# Interface mutations in a nanobody designed against a bacterial zinc ribbon protein

The starting design was a 115-residue nanobody modelled against a bacterial C4-type zinc ribbon domain-containing protein, which it met through CDR2, CDR3 and part of its framework. All structures and binding outcomes described here were computed, with no experimental measurements behind them.

Target sequence: MVEGESDERKKSREEVEIINEIKQIDELLSRFERILEELSENGLPEEEVEMILQELRDISSGKENLVTRIRRQIRNLYERFYERYRESAITTINADGFCQACFVRATPRQVADIKTGRKLVFCESCGRILIWRGEDNEKD

Starting nanobody: QLQLVESGGGLVQAGGSMRLSCAASRNIADYNVGWHRQAPGKQRELVAKIEYRITEYADSVKGRFTISRDNTKNTVYLQMNSLKVEDTAVYYCAAGNESQGKVYWGQGTQVTVSS

This is the structural model for those sequences.
Amino acid sequence: MVEGESDERKKSREEVEIINEIKQIDELLSRFERILEELSENGLPEEEVEMILQELRDISSGKENLVTRIRRQIRNLYERFYERYRESAITTINADGFCQACFVRATPRQVADIKTGRKLVFCESCGRILIWRGEDNEKD
Amino acid sequence: QLQLVESGGGLVQAGGSMRLSCAASRNIADYNVGWHRQAPGKQRELVAKIEYRITEYADSVKGRFTISRDNTKNTVYLQMNSLKVEDTAVYYCAAGNESQGKVYWGQGTQVTVSS
Repeated sequence: MVEGESDERKKSREEVEIINEIKQIDELLSRFERILEELSENGLPEEEVEMILQELRDISSGKENLVTRIRRQIRNLYERFYERYRESAITTINADGFCQACFVRATPRQVADIKTGRKLVFCESCGRILIWRGEDNEKD
Repeated sequence: QLQLVESGGGLVQAGGSMRLSCAASRNIADYNVGWHRQAPGKQRELVAKIEYRITEYADSVKGRFTISRDNTKNTVYLQMNSLKVEDTAVYYCAAGNESQGKVYWGQGTQVTVSS
């Protein structure tokens, strides 16, 4: 029972969990950024703009604590993708194994690793970190 | 259920232009959209996509193809210029929304480029 995981496998699972939390935060940041864009087109008062910007800074600061807990190589990759893709820097696969960023299918081995959260997997087409967030219950 | 229907394919001379359209059965403004293609005997490959505000292209078509969409018509376009014989393939429209987790595909439209 207790012999089921090595220290390295525990670290990999923890890293997957951190990546999932970062994705949720990135989605929140994206929603605030879109709200700010919509309001700025209508001449939003400076005080309201500053309040929204402060919320974004606070959320970003909280994310940084998580980002420092993942391996440096993965952190550097994530940060490069975040600059370009924002909330899509980390992306999901669907139940059928398709990367939701590029719609290319992951291999069956990769899908198994992603769905179990056993280790980090990268899309072979677009290079993004792949996670699983759904249930295997899509029906036609 | 989202349906996607491609149109606009056909026969064209090398160096020519063609525009593909992909009509969606409902609003897809919040969807990532893309065009893939499959040449005979090859695997389906990504050609172009729109992800939120970012457009991306396969290296083989960059500078020649342009993806766009009209959300008021629920339609995605692929403008193909300077066509080459190697662009010959069945072109498929794809759409997906990460929160729903399903990728929808059209039936495909044949593009044939003759020399």

Residues are numbered sequentially along each chain, without an antibody numbering scheme. The binder's CDR2 lay against target Arg84, Tyr85 and Arg128, while its Glu98, in CDR3, reached target Lys23, Thr91 and Thr92. Binder His36, Ala94, Val103 and Trp105 gathered around target Phe103. Each subsequent design was made from, and compared with, the best so far, termed the incumbent.

## R53K and E98I

Binder Arg53 formed a salt bridge with target Glu37, while Glu98 paired with target Lys23 and hydrogen-bonded to Thr91 and Thr92. Our calculations indicated that R53K with E98I strongly disfavored complex formation. No reliable binding geometry emerged. Lysine preserves charge, whereas isoleucine cannot replace glutamate's polar bonds, making E98I the likelier cause, although neither mutation was tested alone.

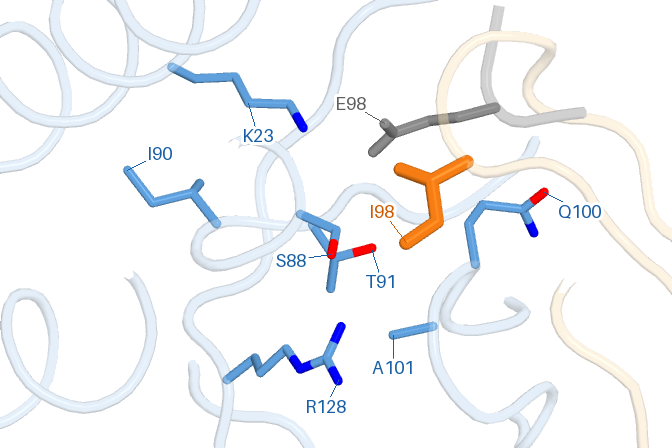
E98I beside target Lys23, Thr91 and Gln100, with the old side chain in gray, the new in orange and target residues in blue. Throughout, dashed lines are the polar contacts of just the one model drawn; the discussion ignores those that don't recur across predictions.

## G96Y and K102T

Binder Gly96 grazed target Phe103, and Lys102 brushed target Asn94, Gln100, Lys139 and Asp140. The complex bearing G96Y and K102T was predicted to be far looser than the incumbent's. The binder could not be placed with confidence. A tyrosine ring may not have fitted where glycine sat, though its effect was not isolated.

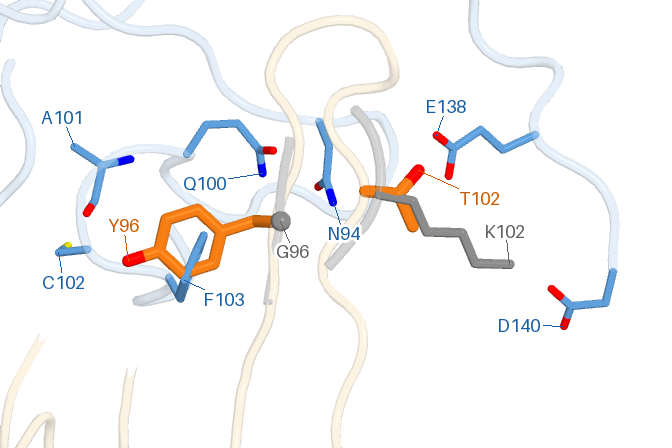
G96Y and K102T laid onto the earlier design's pose, near target Asn94, Gln100, Phe103 and Asp140.

## G96S

Binder Gly96, at the edge of target Phe103, was next changed alone. With G96S, predicted affinity fell sharply, and no dependable complex was obtained. Since even serine was poorly tolerated, the loop probably needed glycine's small size or unusual backbone freedom.

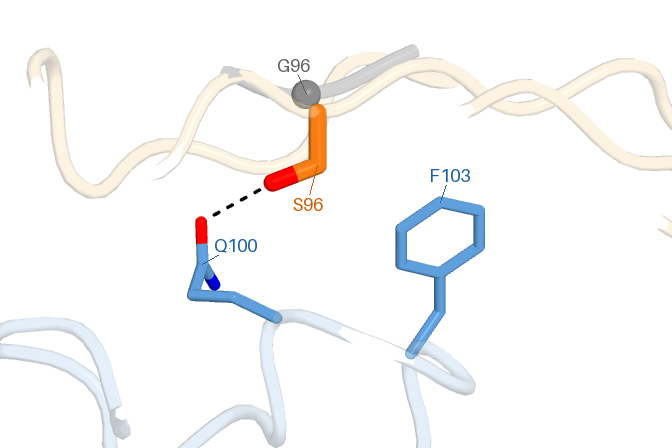
G96S beside target Gln100 and Phe103.

## Y52R and K102S

Binder Tyr52 rested against target Arg34, while Lys102 made only glancing contacts. The calculations indicated that Y52R with K102S favored complex formation, and this design became the incumbent. Arg52 formed a salt bridge with target Glu87, despite lying near the similarly charged Arg34. Ser102 skimmed target Asn94 and Gln100, and binder Trp105 gained contact with target Phe98. The new charge pair plausibly helped, but neither mutation could be credited separately.

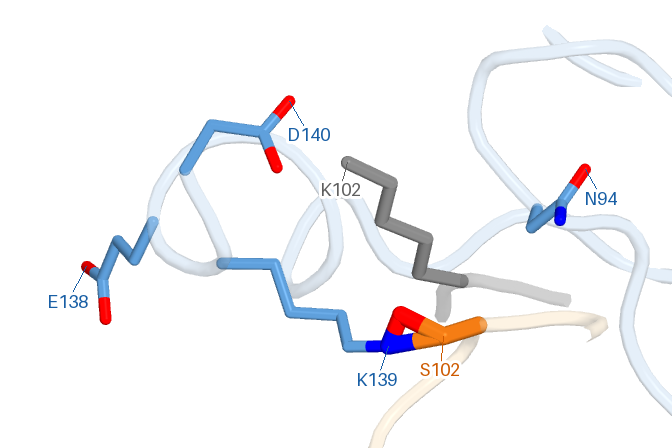
K102S near target Asn94, Glu138, Lys139 and Asp140.

## E51Q and G96Y

Binder Glu51 paired with target Arg128, hydrogen-bonded to Ser88 and lay against Tyr85; Gly96 bordered target Phe103. With E51Q and G96Y, the complex was expected to be much looser. Its arrangement was uncertain. Neutralizing Glu51 would remove a salt bridge, but replacing Gly96 might have sufficed to explain the loss.

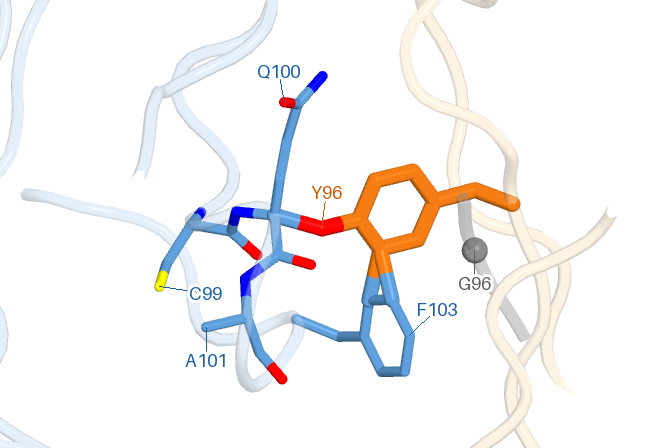
G96Y near target Gln100, Ala101 and Phe103.

## E98D and V103L

Binder Glu98 engaged target Lys23, Thr91 and Thr92, and Val103 touched target Phe98 and Phe103. When E98D and V103L were introduced, computed affinity fell. Both replacements kept their main partners, but Asp98 lacked the hydrogen bond to Thr91. Binder Asn32 also lost contact with target Phe103, and Gly101 its backbone bond to target Asn94. The shorter acid, the larger hydrophobe or both may have shifted CDR3.

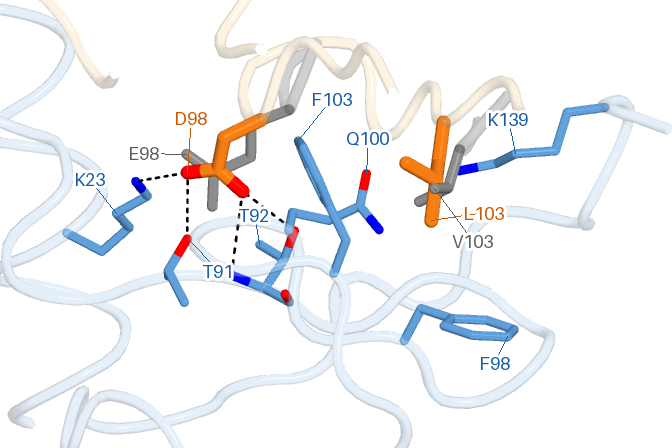
E98D and V103L among target Lys23, Thr91, Thr92, Phe98 and Phe103.

## V103I

Binder Val103, against the same two target phenylalanines, was then mutated alone. Our calculations indicated that V103I was roughly neutral toward complex formation, and valine was retained. Isoleucine touched both rings, but binder Gly101 lost its bond to target Asn94, and Trp105 its contact with target Phe98. Added hydrophobic surface may have offset these losses.

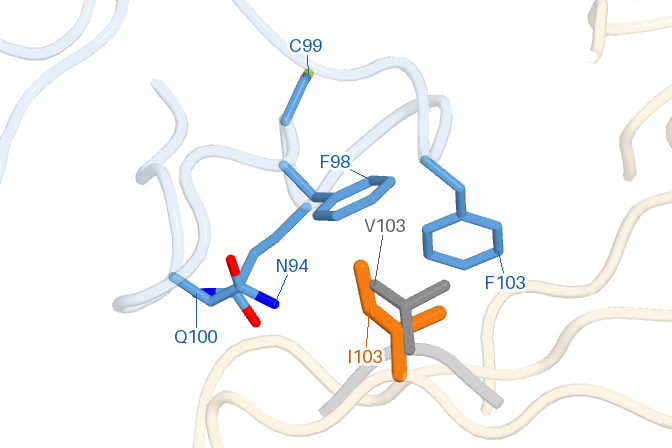
V103I beside target Asn94, Phe98 and Phe103.

## I54L and Y104N

Binder Ile54 lay against target Arg84 and Tyr85, whereas Tyr104 had no persistent target contact. The modelled complex bearing I54L and Y104N was about as tight as the incumbent's, and neither mutation was kept. Leu54 preserved both contacts and Asn104 remained unengaged, although binder Trp105 left target Phe98. A similarly sized hydrophobe apparently served at position 54.

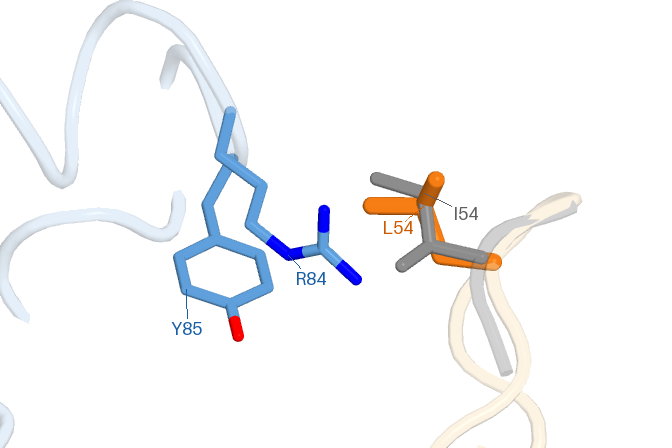
I54L against target Arg84 and Tyr85.

## N32W

In the incumbent's CDR1, Asn32 hydrogen-bonded to the backbone of target Gln100 and touched Phe103. On introducing N32W, predicted affinity dropped steeply. No trustworthy placement was found. Tryptophan was probably too bulky for this site and unable to reproduce the small amide's hydrogen bond.

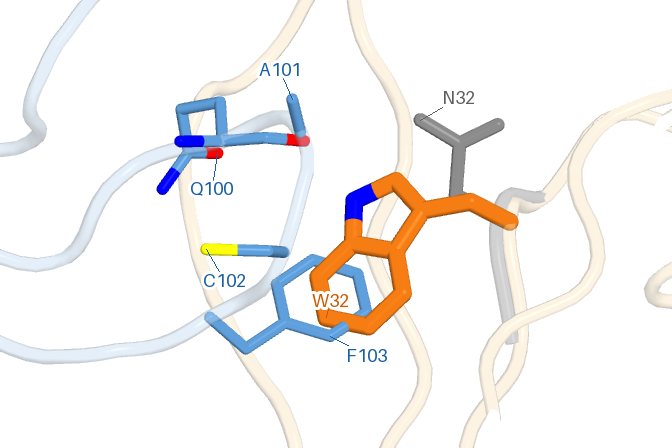
N32W laid onto the earlier design's pose, beside target Gln100, Ala101, Cys102 and Phe103.

## I54D

Binder Ile54 offered a nonpolar surface to target Arg84 and Tyr85. The calculations indicated that I54D greatly disfavored association. Aspartate scarcely reached Arg84, binder Glu56 lost its salt bridge to that residue, and Trp105 lost contact with target Phe98. Together with the tolerance of leucine, this suggested that position 54 needed hydrophobic packing, even beside a positive charge.

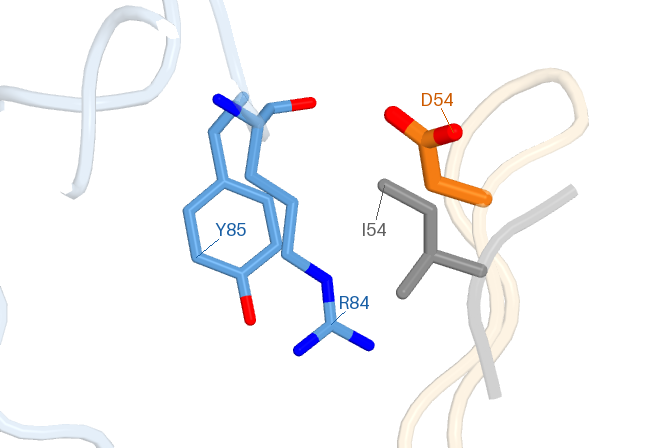
I54D beside target Arg84 and Tyr85.

## S102R and V103M

Binder Ser102 lightly touched target Asn94 and Gln100, while Val103 met target Phe98 and Phe103. The complex carrying S102R and V103M was predicted to be looser. Arg102 nevertheless gained a salt bridge to target Asp140, a hydrogen bond to the Glu138 backbone and contact with Asn137, while Met103 retained both rings. However, binder Gly101 lost its bond to target Asn94, and Glu98 its packing against target Thr92. The new contacts may have come at the expense of the loop's fit.

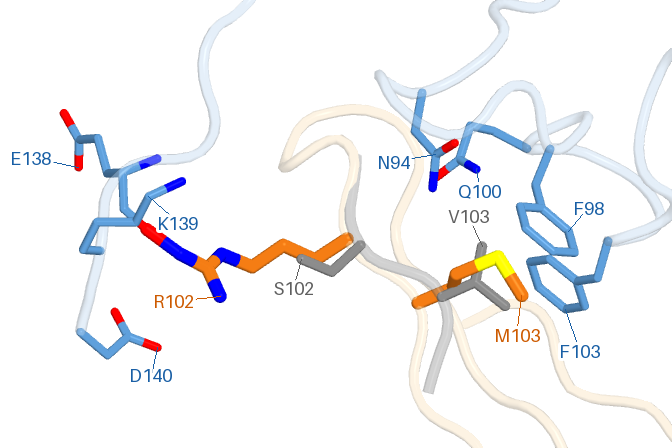
S102R and V103M near target Phe98, Phe103, Glu138 and Asp140.

## G101N

Binder Gly101 hydrogen-bonded through its backbone to target Asn94. With G101N, computed affinity held about steady, and the incumbent stood. Asparagine instead rested against Asn94, while binder Glu98 lost its hydrogen bonds to target Thr92. The new packing may have compensated for the lost bonds.

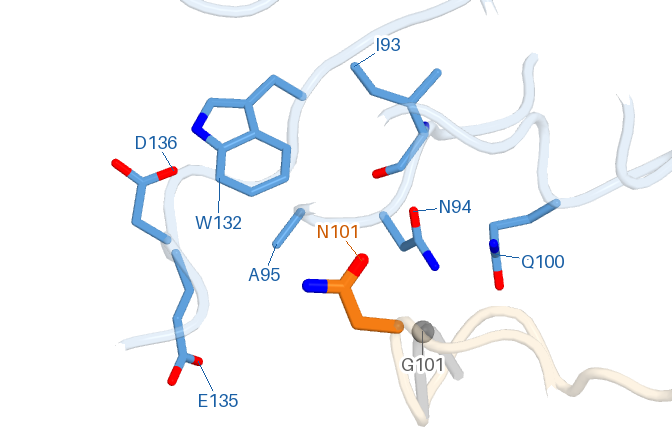
G101N near target Ile93, Asn94 and Ala95.

## T55W and E56Q

Binder Thr55 grazed target Arg84, while Glu56 formed a salt bridge with it and hydrogen-bonded to target Tyr85. Our calculations indicated that T55W with E56Q strongly disfavored binding. The complex could not be modelled confidently. Loss of the charge, tryptophan's bulk or both could have been responsible.

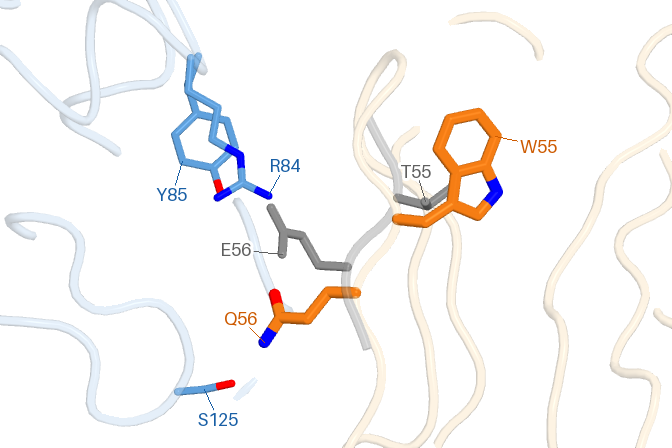
T55W and E56Q near target Arg84, Tyr85 and Ser125.

## E56D

Binder Glu56, the partner of target Arg84 and Tyr85, was shortened by one methylene. The complex bearing E56D was predicted to be tighter, and this design became the incumbent. Aspartate kept both polar interactions and also lay against Tyr85, while the binder's Thr55 backbone gained a hydrogen bond to Arg84. The shorter acid may have drawn CDR2 closer, outweighing the loss of contact between target Phe98 and binder Val103 and Trp105.

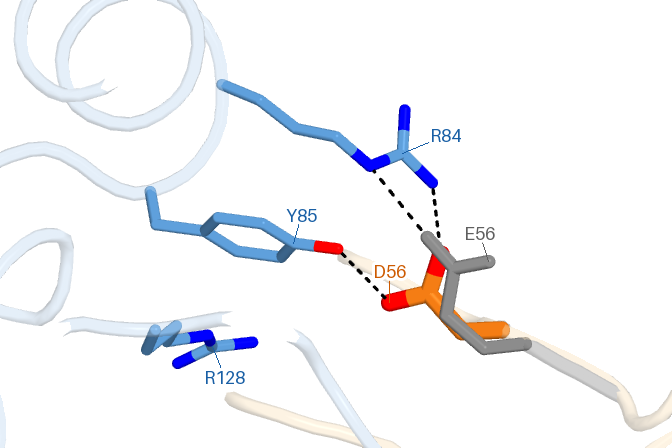
E56D with target Arg84, Tyr85 and Arg128.

## A94M and S99R

Binder Ala94 touched target Phe103, and Ser99 had no consistent target partner. When A94M and S99R were introduced, predicted affinity fell. Met94 still met Phe103, Arg99 touched target Glu138 but approached Arg34, and binder Lys49 gained contact with target Ala101. Repulsion between the arginines or crowding around Phe103 might have explained the decline.

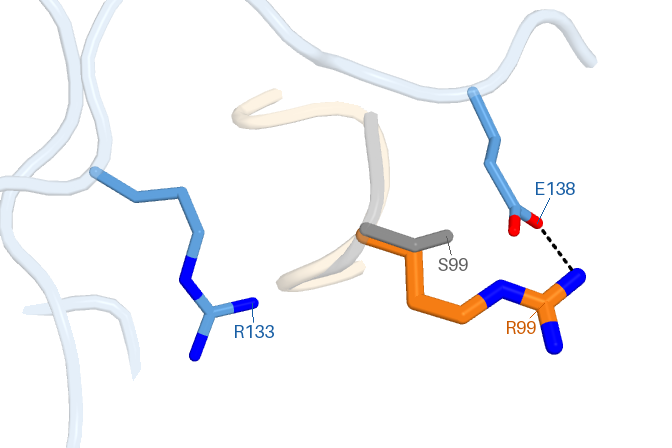
S99R near target Arg133 and Glu138.

## The final design: Y52R, E56D and K102S

The best design carried Y52R, E56D and K102S. It was predicted to be far better than the starting nanobody, and its interface was modelled with confidence.

Final nanobody: QLQLVESGGGLVQAGGSMRLSCAASRNIADYNVGWHRQAPGKQRELVAKIERRITDYADSVKGRFTISRDNTKNTVYLQMNSLKVEDTAVYYCAAGNESQGSVYWGQGTQVTVSS

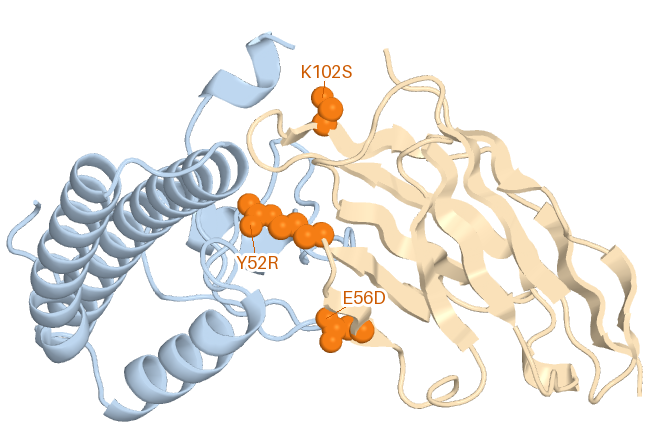
The whole final complex, with the target in pale blue, the binder in pale orange and the Y52R, E56D and K102S side chains as orange spheres.

In CDR2, the predictions favored an aliphatic residue at binder position 54 and a short acid at 56, both against target Arg84 and Tyr85. The best design also paired binder Glu51 with target Arg128, and Arg52 with target Glu87, though neither contribution was isolated. Around target Phe103, the predictions favored compact binder residues: asparagine at 32, glycine at 96, valine or isoleucine at 103 and, less certainly, alanine at 94, alongside the unvaried His36 and Trp105. Glutamate appeared preferable at 98, facing target Lys23, Thr91 and Thr92, and serine sufficed at 102.

The predictions argued against replacing Gly96, placing a bulky ring at 32 or putting an acid at 54. Paired mutations also cautioned against neutralizing the interface acids or adding arginine at 99 or 102, where extra contacts did not bring better predicted binding.